Biochemist: The target is a DUF4375 domain-containing protein from Aquimarina: MSISDLDQKWFDFTGQYVDKLNQNNGDWSQLTKEEQELAALWRLEMDVHNGGFLQFFTNWGIDCYEHAIRCLKKIGAKKSLDIIRSSFTVIDKYKEDKRLKAYFDLYKLISEDDHTQLDLLDNQYWELPDNIQELTFRVYQVR

The starting binder is a nanobody, numbered sequentially along its chain: QVQLQESGGGLVQAGGSLRLSCAASGNTYDNGRMGWYRQAPGKEREFVAAIRENGRTYYADSVKGRFTISRDNAKNTVYLQMNSLKPEDTAVYYCASAFPLYWGQGTQVTVSS

In silico complex, binder last:
């Protein structure tokens, strides 16, 4: 099986739970715990590989993050888990900032130093420190 | 759906140069991050270089200073200029888009000593 075939199967597998979330207007409570984990993992992979952790957090917020880290821990993606937790530490500095009315405000509130730190964490994640696709299939059964 | 087509691979002597191209097509190209990865026989795929939508670049240590990634958003194309090639650069090179997550078919680069 080629790299492209494995990634496509992963995309199709996880994407069905994103579809379920969207059909329920983004209400995570309508998904089972396992479905939440897989939908969040899809969101994480797509957004971080597109525009980095800042894009992920601004689009999907803390609820998605919590489901994603639960998933990464469950599949044993330890290096990726450490990286995203570090990125959250940067974002979490702004939780009490009164100017933060919506997560999109982070784009204008994040300092240059914090942007640089997030960029470095993006770069680490892009080096594919864990084989997320293989780890996912090892833990979650495909039907 | 985004489709990725790599070209420019081939056989080159050590110390030589090659330029890889990756043409992206499909119904949506968002100008997000693009990347190059490579895979030698019997090894896991390895990160080579990435370029952000704003043009900022990042390189693996093993290629830093020798490889240059660039993009032409008007042509939906990403390039990898490879200079001072070494036999350890021998691999299939894959272009990757991150939305949706797509890989091209790959282009073979072989560097002879």
């Amino acid at each position: 099986m080629s790299i492209s075939d494995l990634d496509q199967k992963w995309f199709d597998f996880t994407g069905q739970y994103v579809d379920k979330l969207n059909q329920n207007n983004g209400d995570w409570s309508q998904l089972t715990k396992e479905e939440q984990e897989l939908a969040a993992l899809w969101r994480l992979e797509m957004d971080v590989h597109n525009g980095g952790f800042l894009q992920f957090f601004t689009n999907w917020g803390i609820d998605c993050y919590e489901h994603a880290i639960r998933c990464l821990k469950k599949i044993g993606a330890k290096k990726s888990l450490d990286i995203i937790r570090s990125s959250f530490t940067v974002i979490d500095k702004y939780k009490e900032d009164k100017r933060l009315k919506a997560y999109f405000d982070l784009y204008k509130l994040i300092s240059e130093d914090d942007h640089t730190q997030l960029d470095l964490l993006d770069n680490q994640y892009w080096e594919l420190p864990d084989n997320i696709q293989e780890l996912t299939f090892r833990v979650y059964q495909v039907r | 759906q985004v489709q990725l087509q790599e070209s420019g691979g081939g056989l080159v002597q050590a110390g030589g140069s090659l330029r890889l191209s990756c043409a992206a097509s499909g119904n949506t190209y968002d100008n997000g991050r693009m990347g190059w990865y490579r895979q030698a026989p019997g090894k896991e795929r390895e990160f080579v270089a990435a370029i952000r939508e704003n043009g900022r670049t990042y390189y693996a240590d093993s290629v830093k200073g020798r490889f240059t990634i660039s993009r032409d958003n008007a042509k939906n194309t990403v390039y990898l200029q490879m200079n001072s090639l070494k036999p350890e650069d021998t691999a299939v090179y894959y272009c990757a888009s991150a939305f949706p997550l797509y890989w091209g078919q790959g282009t073979q680069v072989t560097v002879s000593s």

Where does it sit?

Structural biologist: On a mostly helical surface. CDR1 meets target His49 and Asn50, CDR2 faces Trp126 and the acidic Asp119, Asp122 and Glu127, and CDR3 reaches Phe11 and Met46. The framework covers target Ile3, Asp7 and Leu128. All structures and binding effects here are computed, not measured.

Biochemist: Call the running best the template. What does L101I/Y102E do to it?

Structural biologist: In CDR3, Leu101 grazes target Asp7, Met46 and Gln133, and Tyr102 grazes Gln8. Computed binding goes down sharply. No reliable pose emerges, which such faint original contacts don't explain.

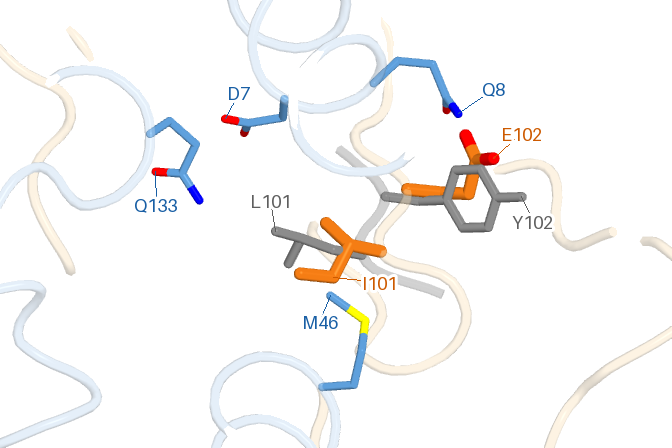
L101I/Y102E near target Asp7, Gln8, Met46 and Gln133, with old side chains gray, new ones orange and target residues blue. The close-ups each come from a single predicted structure, whose polar contacts are dashed; only those that persist from model to model count as bonds in the text.

Biochemist: And G32N/R33L?

Structural biologist: In CDR1, Gly32 brushes target Asn50, while Arg33 hydrogen-bonds to the backbones of His49 and Asn50 and packs against both and Trp126. The pair is predicted to be strongly deleterious. The binder cannot be placed confidently, perhaps because leucine lacks arginine's reach and polar tip.

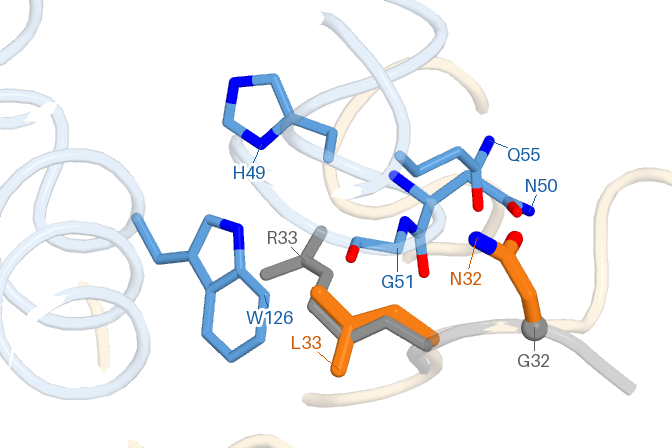
G32N/R33L laid onto the template's pose, near target His49, Asn50 and Trp126.

Biochemist: What about Y58F/F99T?

Structural biologist: CDR2's Tyr58 lies against target Asn123 and hydrogen-bonds to Glu127; CDR3's Phe99 rests on Met46. The variant is far inferior by the score. Thr99 touches target Met46 and His49, while Phe58 meets Asn123 and Trp126 but loses Glu127. Binder Arg52 also loses contacts with target Asp119, which may contribute.

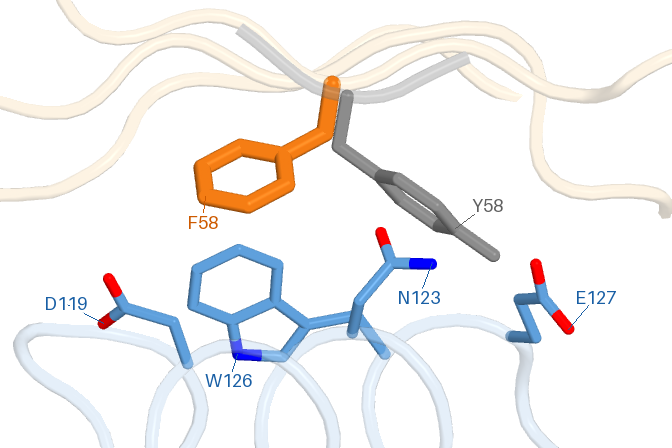
Y58F beside target Asn123, Trp126 and Glu127.

Biochemist: How does N31I/A98G/F99S fare?

Structural biologist: CDR1's Asn31 has no steady partner; in CDR3, Ala98 touches target His49 and Asn50, and Phe99 touches Met46. Computed binding goes up, making this the template. Target Asn50 now hydrogen-bonds with the backbones of binder Asp30, Gly32 and Gly98, packs against Ser99 and brushes Ile31. Smaller CDR3 side chains may let both loops close around it.

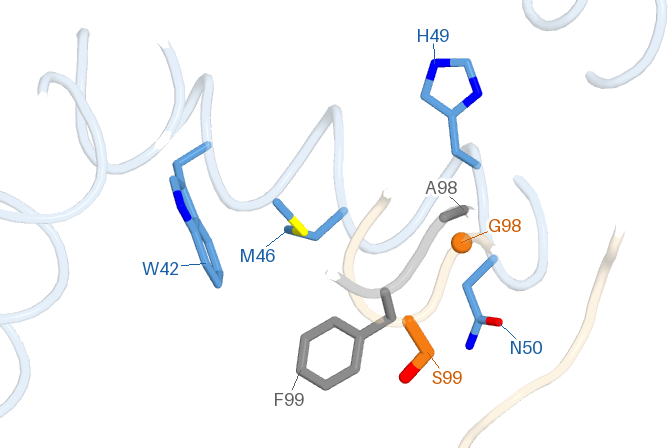
A98G/F99S beside target Met46, His49 and Asn50.

Biochemist: What comes of G32N/S99G?

Structural biologist: Binder Gly32 bonds through its backbone to target Asn50, which Ser99 also touches. The pair is predicted to be neutral, so the template stays. Asn32 adds packing against target Asn50 and Gly51 while Gly99 makes only glancing contacts, possibly an even trade.

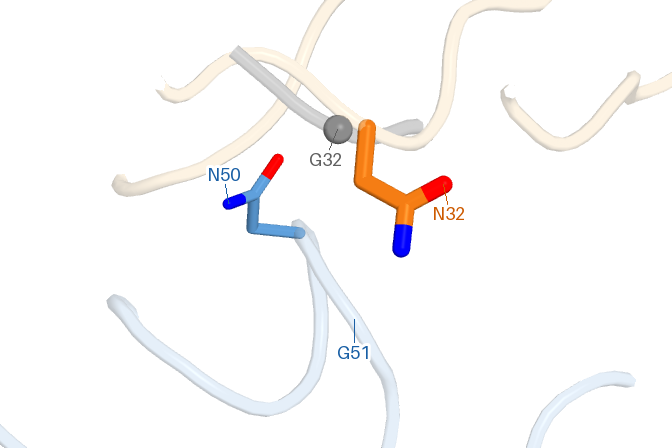
G32N beside target Asn50 and Gly51.

Biochemist: And Y58A/G98K?

Structural biologist: Binder Tyr58 contacts target Asn123 and Glu127, and Gly98 shares a backbone hydrogen bond with Asn50. Computed binding hardly moves, and neither mutation is kept. Ala58 retains only Asn123, while Lys98 packs against Asn50. The tyrosine ring seems dispensable here, unless lysine compensates.

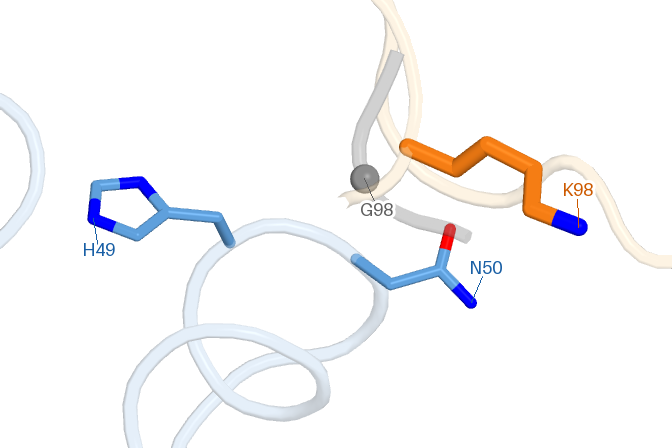
G98K beside target His49 and Asn50.

Biochemist: What happens with R33I/Y58K?

Structural biologist: Binder Arg33 spans target His49, Asn50 and Trp126, and Tyr58 bonds to Glu127. Computed binding goes down steeply. There is no dependable pose, echoing the earlier trial with an aliphatic residue at 33, though Lys58 may share the blame.

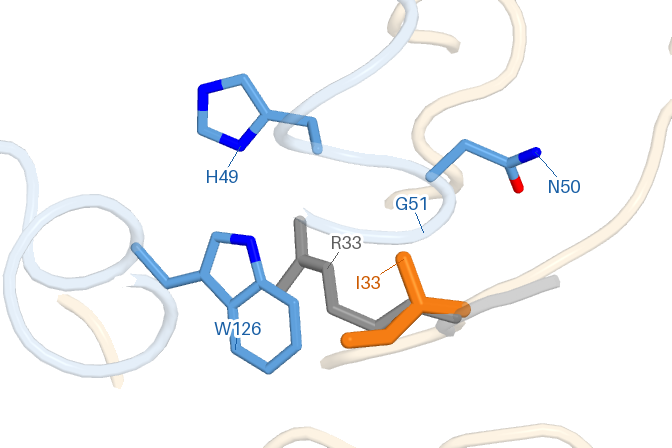
R33I laid onto the template's pose, near target His49, Asn50 and Trp126.

Biochemist: How about D30T/Y58F?

Structural biologist: Binder Asp30 bonds through its backbone to target Asn50, and Tyr58 through its hydroxyl to Glu127. The variant is about level by the score, leaving the template unchanged. Thr30 keeps the backbone bond, and Phe58 lies against target Asp119, Asn123 and Trp126, perhaps offsetting the missing hydroxyl.

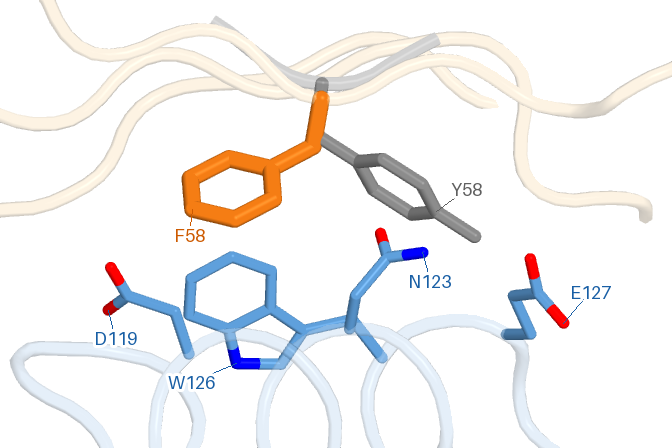
Y58F among target Asp119, Asn123, Trp126 and Glu127.

Biochemist: And G32N/Y58H?

Structural biologist: Binder Gly32 bonds to target Asn50, and Tyr58 engages Asn123 and Glu127. This pair is predicted to be beneficial and is carried forward. Asn32 adds packing against target Asn50 and Gly51, while His58 keeps the Asn123 contact and Glu127 hydrogen bond. A compact polar ring may suit that acidic edge, but neither mutation is tested alone.

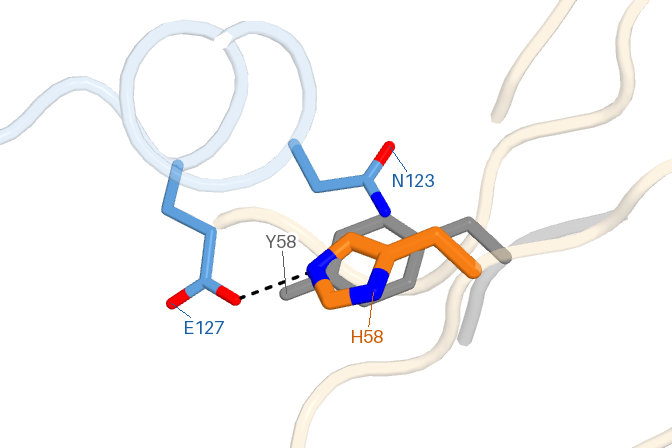
Y58H beside target Asn123 and Glu127.

Biochemist: What does D30Y/R33H do?

Structural biologist: Binder Asp30 bonds to target Asn50, and Arg33 lies across His49, Asn50 and Trp126. By the score, the result is far inferior. The backbone bonds survive, but His33 packs only against Trp126, suggesting that histidine is too short to span the patch.

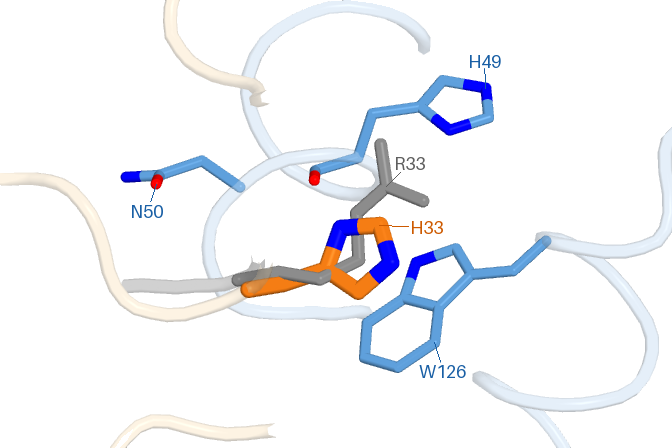
R33H beside target His49, Asn50 and Trp126.

Biochemist: What about S99R/L101Q?

Structural biologist: In this template's CDR3, Ser99 skims target Met46 and Leu101 has no lasting contact. Computed binding goes up, and both mutations join the template. Gln101 packs against target Phe11 and Met46, whereas Arg99 finds no steady partner. That hints at glutamine covering the hydrophobic patch, without isolating its effect.

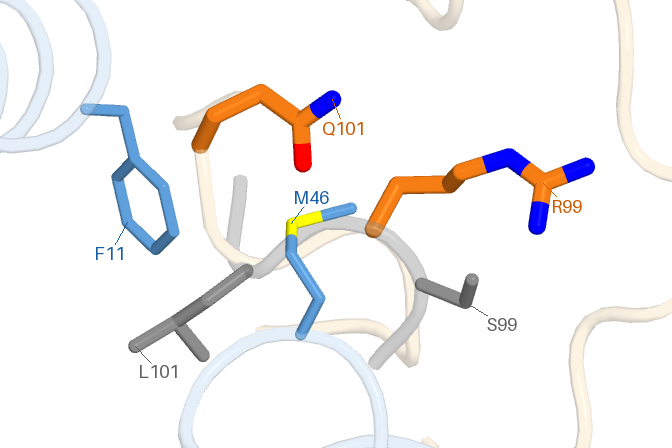
S99R/L101Q near target Phe11 and Met46, with the old binder laid onto the new pose.

Biochemist: How does R52T/R56Y fare?

Structural biologist: In CDR2, Arg52 forms salt bridges with target Asp119 and Asp122, bonds to Asn123 and leans on Trp126; Arg56 also pairs with Asp119. The change is predicted to be highly deleterious. No trustworthy pose remains, plausibly because the acidic patch loses both positive partners.

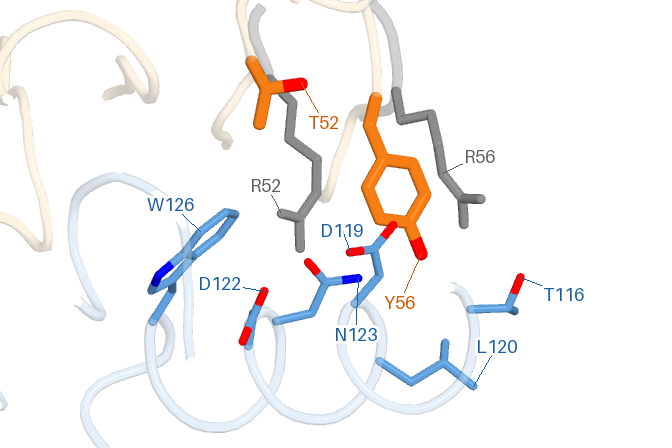
R52T/R56Y laid onto the template's pose, near target Asp119, Asp122, Asn123 and Trp126.

Biochemist: And D30E/G98K?

Structural biologist: Binder Asp30 bonds to target Asn50, while Gly98 now only grazes Met46, His49 and Asn50. Computed binding goes down markedly. Glu30 keeps the backbone bond and Lys98 touches Asn50, but binder Arg52 loses its bond to the backbone of target Asp119. Lys98 appears in an earlier neutral trial, so the cause is unclear.

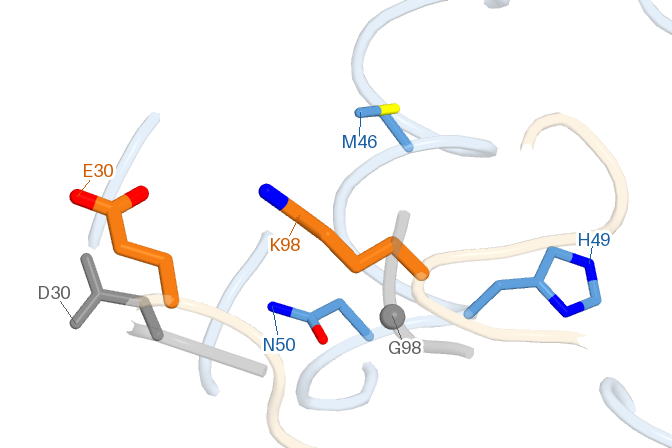
D30E/G98K near target Met46, His49 and Asn50.

Biochemist: What comes of A50R/R52T/Y102R?

Structural biologist: Binder Ala50 sits against target Trp126, Arg52 pairs with Asp119 and Asp122, and Tyr102 brushes Gln8. The variant is greatly inferior by the score. Its placement is uncertain; lost salt bridges and crowding at Trp126 are both plausible causes.

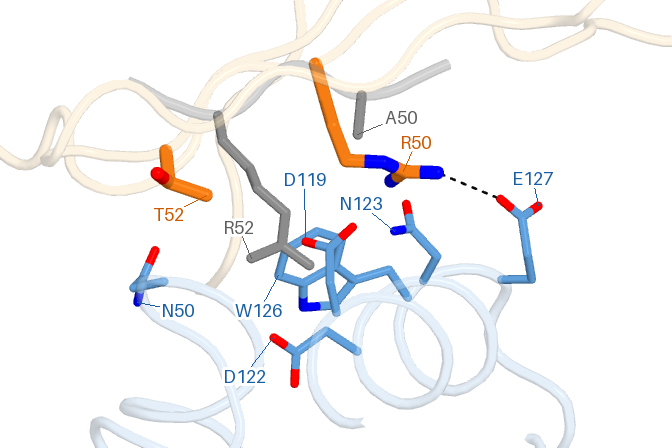
A50R/R52T near target Asp119, Asp122 and Trp126.

Biochemist: How about R52Y/H58Y/P100L?

Structural biologist: Binder Arg52 holds the target's aspartates, His58 bonds to Glu127, and CDR3's Pro100 nestles against Phe11, Met46 and His49. Together the mutations are predicted to be severely deleterious. No convincing pose appears, as in the other trials replacing Arg52, suggesting that its charge matters.

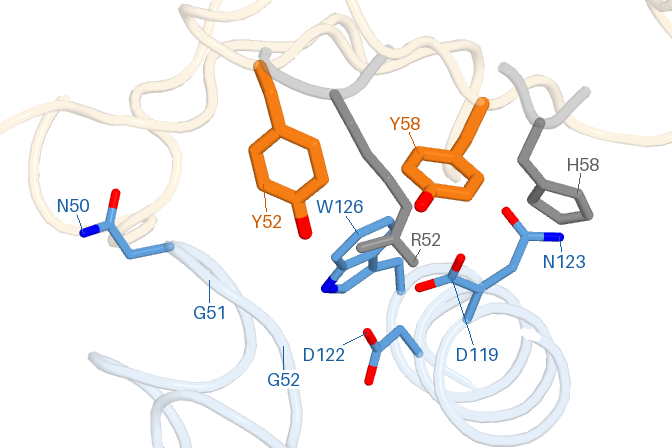
R52Y/H58Y near target Asp119, Asp122, Asn123 and Trp126.

Biochemist: And just H58Y/P100L?

Structural biologist: Binder His58 meets target Asn123 and Glu127, and Pro100 meets Phe11, Met46 and His49. Computed binding goes down a long way. Tyr58 preserves the Glu127 bond, but Leu100 keeps only His49, so losing proline's compact, rigid ring is the likelier cause.

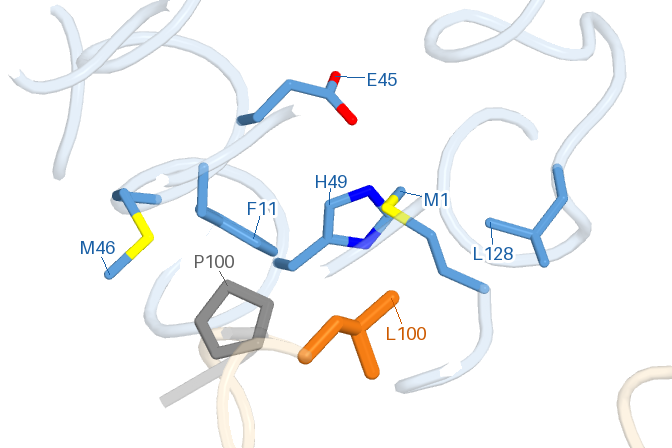
P100L near target Phe11, Met46 and His49.

Biochemist: What does R33K/R56G do?

Structural biologist: Binder Arg33 packs against target His49, Asn50 and Trp126, and Arg56 forms a salt bridge with Asp119. The pair is far inferior by the score. Lys33 retains everything except the Asn50 packing, while Gly56 has no stable contact. The missing salt bridge may be responsible, though lysine could also be an imperfect substitute.

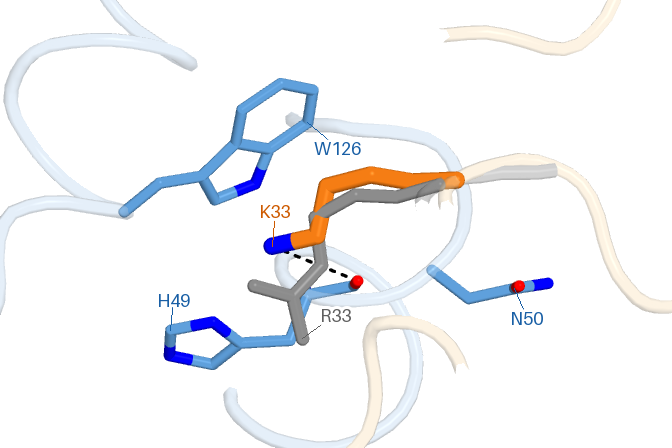
R33K beside target His49, Asn50 and Trp126.

Biochemist: And E53S/P100L/Q101I?

Structural biologist: CDR2's Glu53 has no regular partner; binder Pro100 and Gln101 both touch target Phe11 and Met46, and the proline also reaches His49. Computed binding goes down. Ser53 stays unengaged, and Leu100 and Ile101 keep Phe11 but lose Met46, which binder Arg99 picks up. Shape seems to matter more here than added hydrophobicity.

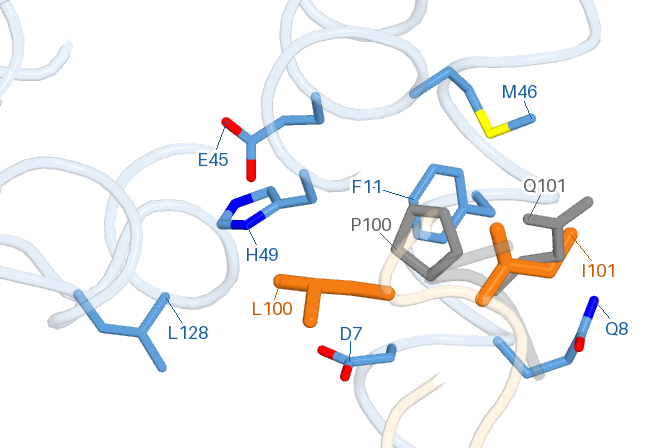
P100L/Q101I near target Phe11, Met46 and His49.

Biochemist: Which design comes out best overall?

Structural biologist: The template carrying N31I/G32N/Y58H/A98G/F99R/L101Q, which is far superior to the start by the score and has a confidently predicted interface: QVQLQESGGGLVQAGGSLRLSCAASGNTYDINRMGWYRQAPGKEREFVAAIRENGRTHYADSVKGRFTISRDNAKNTVYLQMNSLKPEDTAVYYCASGRPQYWGQGTQVTVSS

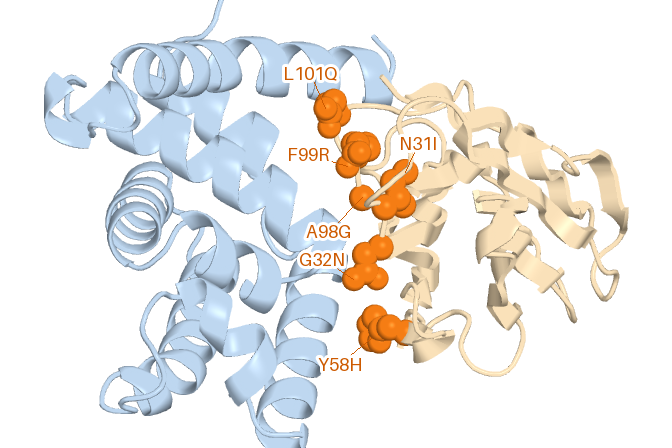
The final complex, with the target pale blue, the binder pale orange and side chains that differ from the start as orange spheres.

Biochemist: So what does this target want from a binder?

Structural biologist: The predictions favor arginines at binder positions 52 and 56, facing the target's Asp119 and Asp122 patch, and another at 33, spanning His49, Asn50 and Trp126. They favor CDR1 backbone hydrogen bonds to target Asn50, with binder Asn32 adding packing and a small Gly98 nearby. Binder Pro100 and Gln101 cover target Phe11 and Met46. Position 58 is more permissive, with histidine bonding to target Glu127 in the best design, and 99 needs no aromatic ring. Framework Tyr37, Arg45, Phe47 and Trp103 also contribute contacts, though no trial varies them.

Because the mutations come in groups, individual preferences remain inferences. Still, the predictions argue against replacing the arginines at 33, 52 and 56, swapping Pro100 for leucine or putting isoleucine at 101, and more tentatively against adding bulk at binder Ala50, beside target Trp126.